Designing a minibinder against Paralvinella palmiformis lysozyme

Target lysozyme sequence: MFSYLAFVIATGIISGTFAAPKTNPPPSFTQNCLDCICQTEGCMAYEGRCYWDVYSDSCGPFAIKLEYWCDANNIYPCTSDYDQEFRDCTMYYACAVDTVNGYMRRYGEYCTGGRTPTCEDYARIHNGGPKGCTCDCTDGYWNIECEMDVRRFFKKRKSDDSDNNQDIPSTSETHV

Starting binder, 67 residues: EFRHAQRQFERAAEEVREGEIDADDVKEYIEFLKSMLPKIKNEANREEVIQLIALLERLVRELEAAQ

Predicted complex (target, then binder):
Amino acid sequence: MFSYLAFVIATGIISGTFAAPKTNPPPSFTQNCLDCICQTEGCMAYEGRCYWDVYSDSCGPFAIKLEYWCDANNIYPCTSDYDQEFRDCTMYYACAVDTVNGYMRRYGEYCTGGRTPTCEDYARIHNGGPKGCTCDCTDGYWNIECEMDVRRFFKKRKSDDSDNNQDIPSTSETHV
Amino acid sequence: EFRHAQRQFERAAEEVREGEIDADDVKEYIEFLKSMLPKIKNEANREEVIQLIALLERLVRELEAAQ
């Protein structure tokens, strides 16, 4: 009986309680986007850890800072009173993923001005904040560890290639 | 320090040592990286890719010299 109560409370019987944005990513924020951001930040090598990073601590597989976590959870004002809750969440993969999903739900289309964000847009938002997808400072953040990763290049090509000539975008294409 | 370039190079070298890819495959990867360079505006990130290409080109030369 107690497990049912916990499930009922956790699932939010009333649909309004389940509408919290941090748990459901935007449809365009795919697992591939998430995995690439994790890989870029060092991923599981940082699980269970916080470390000093420029002006404050970053925590866990996604290198999340307090302000990011506050934004993802609609915590306002963002104060040091939340520091322990922030660390307990973002040090660990599952809660950190919920935080990233909430952040991308909040800022994805905000950053792009309503255009459906790409994985590159999301990665640049992760790196540079709510306007990161338009900042030169985040340009190329996505590319090296995801789009240009050597293992992804060869394994995706091998698994998808059937010796068939398909319409594949030329590598000389300038943009979309 | 070219941290990302070194990580990618080490991964490529490992794939070569394991026999998963050969010198011709590395050449194909180099051409892909060259095609991506014009798309990268951030100078530090472009330098990472340029350094990676240089490392891979040296690897190809070493592989071909060993044949």

The site is a largely helical stretch of the target, from about Asp139 to Arg157. It combines hydrophobic side chains (Ile144, Met148, Val150, Phe153, Phe154) with acidic ones (Asp139, Glu145, Glu147, Asp149) and basic ones (Arg151, Arg157). Binder helix 1 faces target Glu145 and Asp149, helix 2 covers Met148 and the phenylalanines, and the following loop and helix 3 reach Asp139 and Ile144.

All structures and binding outcomes described here are computed predictions, not measurements. Each step makes substitutions in the running best, initially the starting binder, and is judged against it.

1. What does I21L do in the binder loop before helix 2? Result: The predicted effect is neutral, and Ile21 stays. Both side chains rest against target Phe154, which suggests that this contact tolerates either branching pattern.

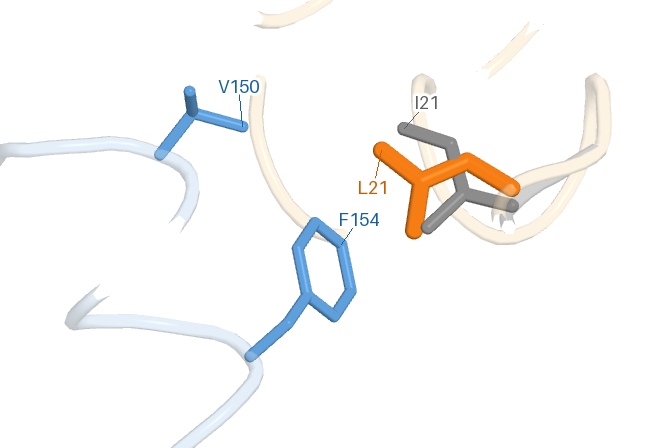
I21L near target Val150 and Phe154, with the old binder laid onto the new pose; the old side chain is gray, the new one orange and target residues blue. Dashes in these pictures mark polar contacts in a single prediction; the text follows the consensus of the predictions, so the two can differ.

2. How does the binder fare with Q8E/L33Y, in helices 1 and 2? Result: The predicted effect is strongly negative, and the pair is dropped. Binder Gln8 hydrogen-bonds to target Asp149 and the Val150 backbone, while binder Leu33 lies against target Met148. The variant cannot be placed reliably. Glutamate may be repelled by the nearby acid, and tyrosine may crowd the methionine, but their effects cannot be separated.

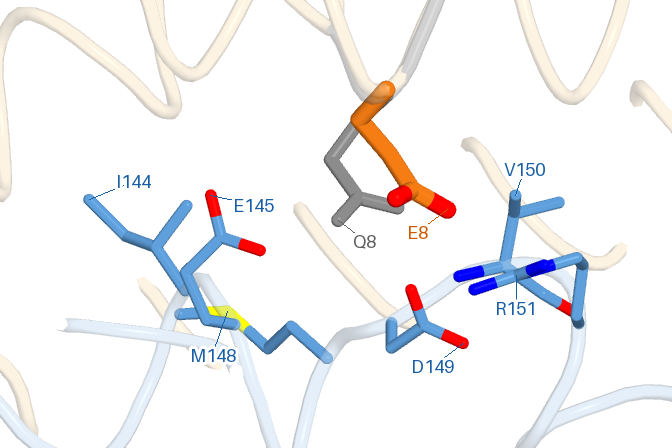
Q8E laid onto the earlier pose, with target residues including Glu145, Asp149 and Val150.

3. What follows from A12Y in helix 1? Result: A large negative effect is predicted, so alanine remains. Binder Ala12 only grazes target Val150, and with tyrosine no dependable binding arrangement emerges. There may be too little room here for an aromatic ring.

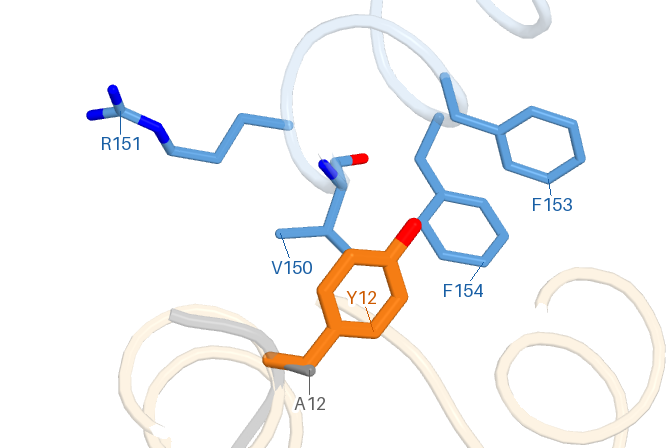
A12Y laid onto the earlier pose, near target Val150, Arg151, Phe153 and Phe154.

4. What happens with D25A/K41R, in helix 2 and the following loop? Result: The predicted effect is negative, and neither is kept. Binder Asp25 touches target Phe154 and forms a salt bridge with Arg157, while binder Lys41 contacts target Asp139 and hydrogen-bonds to it through its own backbone. The variant's placement is uncertain. Losing the salt bridge is a plausible cause, since arginine could keep a backbone bond, but neither substitution is tested alone.

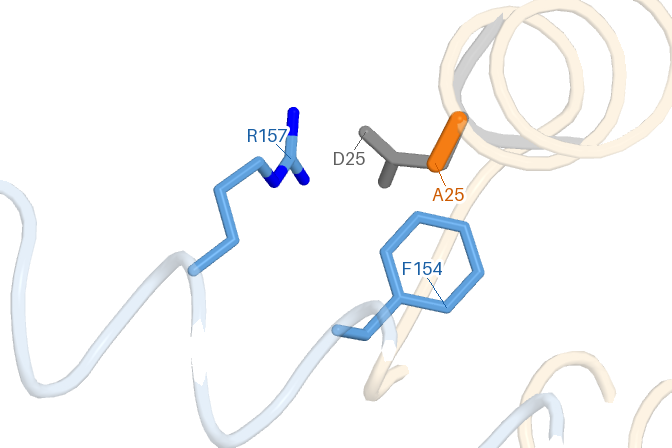
D25A laid onto the earlier pose, beside target Phe154 and Arg157.

5. What does Q8Y do in helix 1? Result: Its predicted effect is strongly negative, and Gln8 stays. The glutamine's hydrogen bonds to target Asp149 and Val150 give way to a complex too uncertain to read. A slim, neutral amide probably suits this polar spot better than a bulky ring, a reading also compatible with step 2.

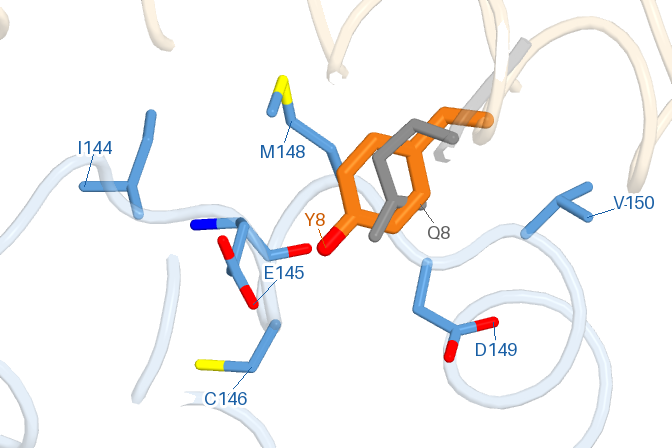
Q8Y among target residues including Glu145, Met148, Asp149 and Val150.

6. How does R11K, also in helix 1, compare? Result: The predicted effect is positive, giving a new running best. Binder Arg11 forms salt bridges with target Glu145 and Asp149 but brings its charge close to target Arg151. Lysine keeps the Asp149 bridge and the contacts with Val150 and Arg151, without the Glu145 bridge or the close like charge. Binder Glu14 and Glu15 now pair with target Arg151, so a better charge arrangement may explain the gain.

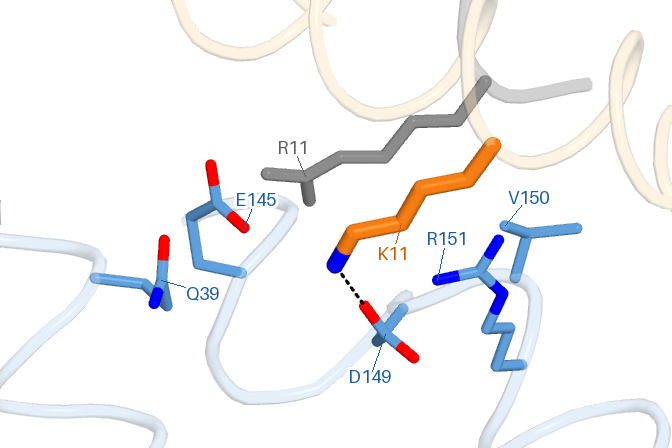
R11K with target Gln39, Glu145, Asp149, Val150 and Arg151.

7. What comes of R7N, a helical turn earlier? Result: Essentially no change is predicted, and Arg7 remains. Its salt bridge to target Glu145 becomes a hydrogen bond, and binder Ile40 loses contact with target Met148. A neutral polar partner appears sufficient at position 7.

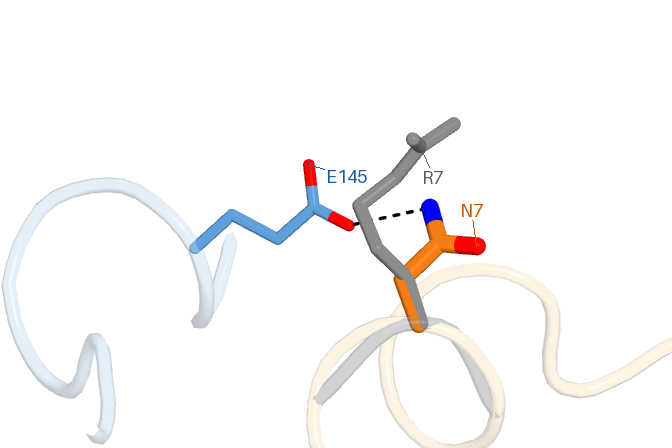
R7N beside target Glu145, with the old binder laid onto the new pose.

8. What does H4R do near the start of helix 1? Result: The predicted effect is neutral, leaving the running best unchanged. Arginine still touches target Ile144 and Glu145 but lacks the histidine's Glu145 hydrogen bond and Thr40 contact. The binder shifts: its Gln8 gains contact with target Glu145 and Met148, while its Phe32, Ile40 and Val49 leave Met148. Gains and losses may cancel.

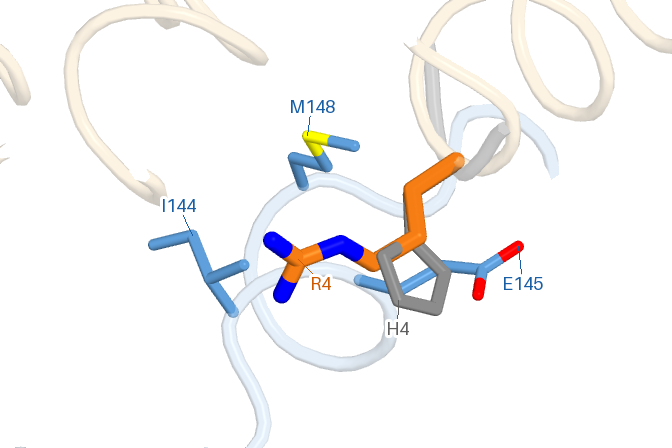
H4R near target Ile144, Glu145 and Met148, with the old binder laid onto the new pose.

9. How does E15M fare farther along helix 1? Result: The prediction is about level, so Glu15 stays. Methionine trades the salt bridge with target Arg151 for packing against Val150, Arg151 and Phe154. Binder Glu20 picks up a bridge to that arginine, which may help compensate.

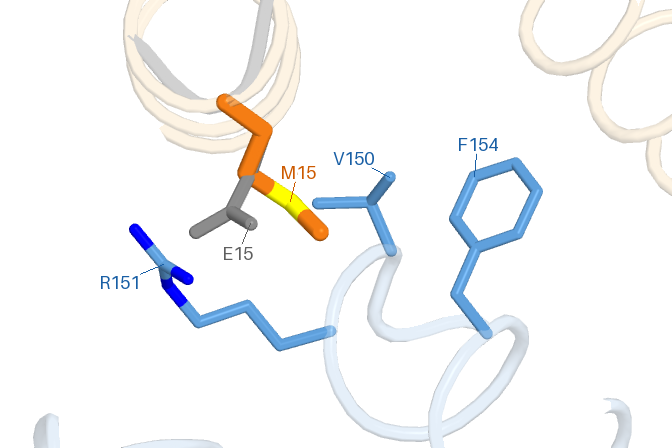
E15M near target Val150, Arg151 and Phe154, with the old binder laid onto the new pose.

10. What happens with E14D/F32H, in helices 1 and 2? Result: The pair has a strongly negative predicted effect and is discarded. Binder Glu14 pairs with target Arg151, and binder Phe32 lies against target Met148 and Phe153. No trustworthy pose emerges for the variant. Aspartate may be too short, histidine too polar for the hydrophobic patch, or both.

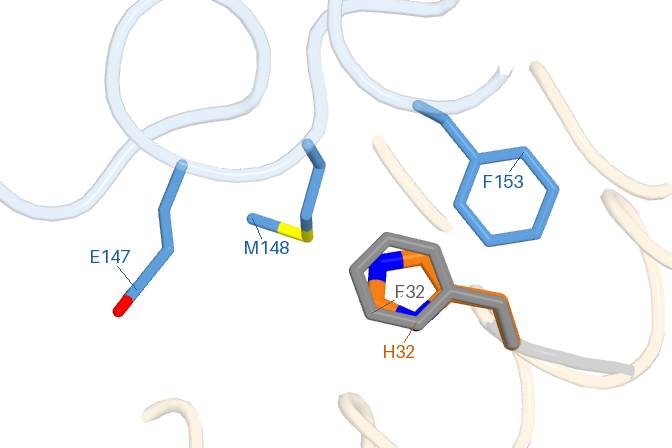
F32H laid onto the earlier pose, with target Glu147, Met148 and Phe153.

11. What does I40V/E48N do, in the second loop and helix 3? Result: A positive effect is predicted, and both enter the running best. Binder Val40 only brushes target Met148, which isoleucine contacts more fully, and binder position 48 skims target Ile144 before and after. Binder Lys11 gains a hydrogen bond to target Gln39 but nears the like charge of Arg151. These contacts do not clearly explain the gain, and neither substitution can be credited alone.

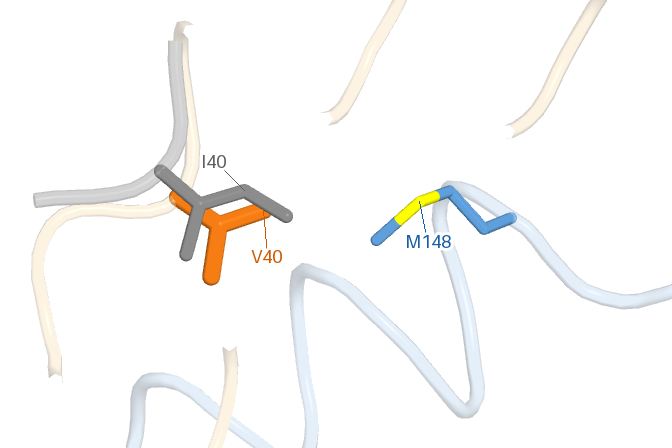
I40V beside target Met148, with the old binder laid onto the new pose.

12. How does H4R fare in this running best? Result: Here the predicted effect is positive, and it is carried forward. Arginine keeps the histidine's contacts with target Gly140, Ile144 and Glu145, and turns the Glu145 hydrogen bond into a salt bridge. Binder Gln8 switches a hydrogen bond from target Glu145 to the Ile144 backbone, and binder Asn48 settles against that isoleucine. The salt bridge, absent in step 8, may be why the same substitution helps in this background.

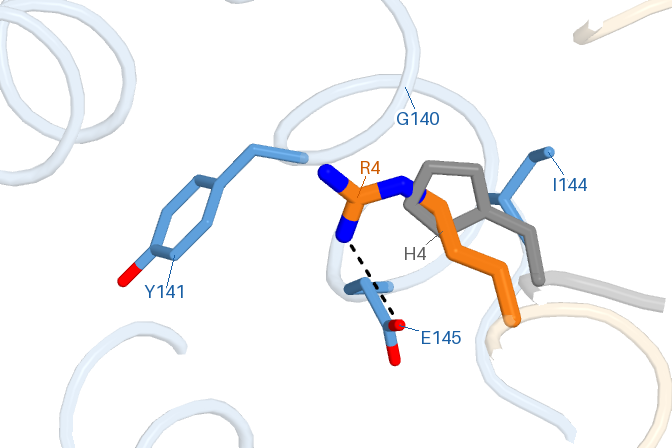
H4R with target Gly140, Tyr141, Ile144 and Glu145.

13. What follows from E28K in helix 2? Result: The predicted effect is strongly negative, and Glu28 stays. Glutamate lies against target Phe153 and pairs with Arg157, whereas lysine puts a positive charge beside that arginine. The pose moves, and binder Arg4 loses packing against target Gly140 and Glu145. Repulsion probably disturbs even distant parts of the interface.

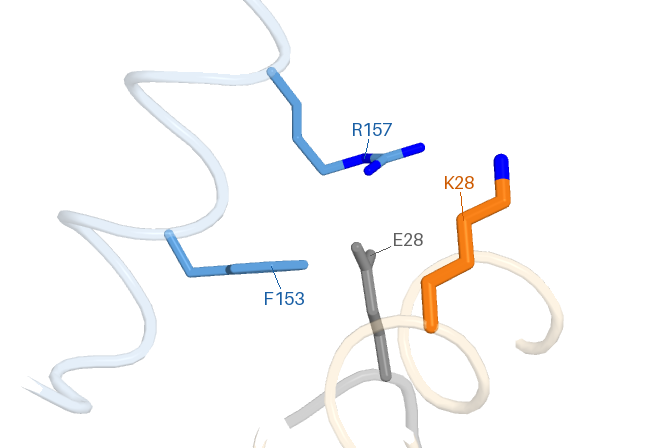
E28K beside target Phe153 and Arg157.

14. What does N45L do in helix 3? Result: It is dropped, with a large negative predicted effect. Binder Asn45 contacts target Ile144, while leucine meets Glu145 instead. A bulkier nonpolar group against an acid that helix 1 also engages may be unfavorable, though this hardly explains the size of the loss.

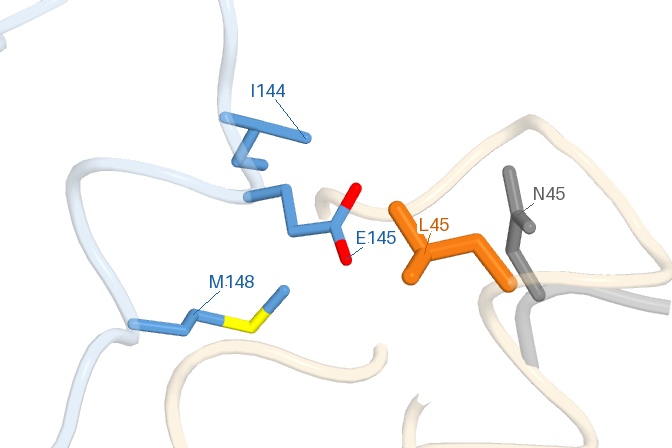
N45L near target Ile144, Glu145 and Met148, with the old binder laid onto the new pose.

15. How does Y29W fare in helix 2? Result: The predicted effect is strongly negative, so tyrosine remains. Binder Tyr29 hydrogen-bonds to the target backbone at Met148 and Val150 and nestles against Val150, Phe153 and Phe154. The tryptophan variant has no reliable placement. Its larger ring, lacking the hydroxyl, probably cannot do both jobs.

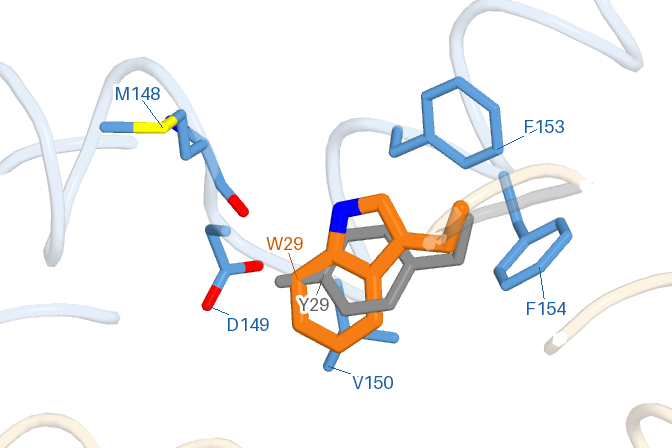
Y29W laid onto the earlier pose, with target residues including Met148, Val150, Phe153 and Phe154.

16. What does N45A do in helix 3? Result: The predicted effect is positive, and alanine joins the running best. Its contact is with target Asp139, where asparagine's was with Ile144. Binder Lys39 gains a salt bridge to target Glu147, binder Val40 meets target Asn143, and binder Gln8 returns to target Glu145. Binder Lys11 and Val49 lose target Gln39 and Met148, respectively. Given step 14, small size seems more useful than hydrophobicity, perhaps letting the neighboring loop settle.

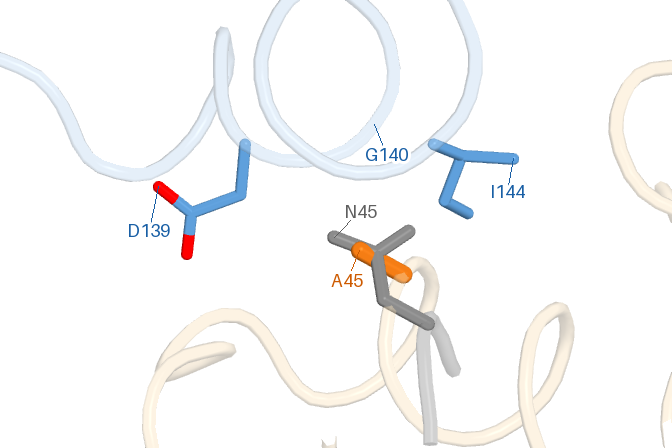
N45A with target Asp139, Gly140 and Ile144.

17. What comes of M36V in helix 2? Result: A strongly negative effect is predicted, and Met36 stays. The methionine lies along target Glu147 and Met148, while the variant's binding geometry is unresolved. Valine is shorter and less suited to helices, so either lost reach or a less stable helix could be responsible.

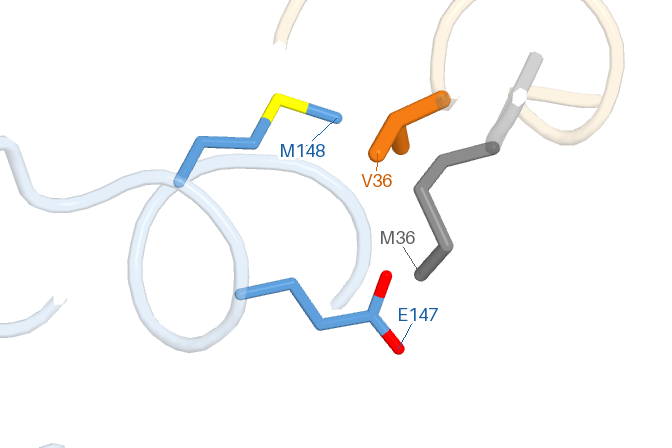
M36V laid onto the earlier pose, beside target Glu147 and Met148.

The overall best design carries H4R/R11K/I40V/N45A/E48N, with a large positive predicted effect relative to the start.

Final binder: EFRRAQRQFEKAAEEVREGEIDADDVKEYIEFLKSMLPKVKNEAARENVIQLIALLERLVRELEAAQ

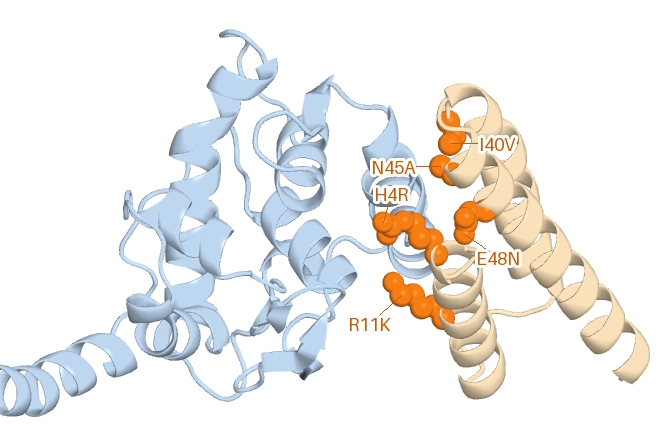
The final complex, with the target pale blue, the binder pale orange and side chains that differ from the start as orange spheres.

The predictions favor a hydrophobic center on binder helix 2, where Tyr29, Phe32, Leu33 and Met36 cover target Met148, Val150, Phe153 and Phe154, and the tyrosine also bonds to the backbone. Complementary charges flank it. Binder Arg4, Lys11 and Lys39 meet target Glu145, Asp149 and Glu147, respectively, while binder acids at 14 and 15 face target Arg151 and those at 25 and 28 face Arg157. Elsewhere on the binder, the predictions favor glutamine at 8, alanine at 12 and 45, and Val40 together with Asn48. Positions 7, 15 and 21 tolerate the alternatives tried. The predictions argue against extra bulk at binder positions 8, 12, 29 and 45, a short branched residue at 36, and a positive charge beside target Arg157.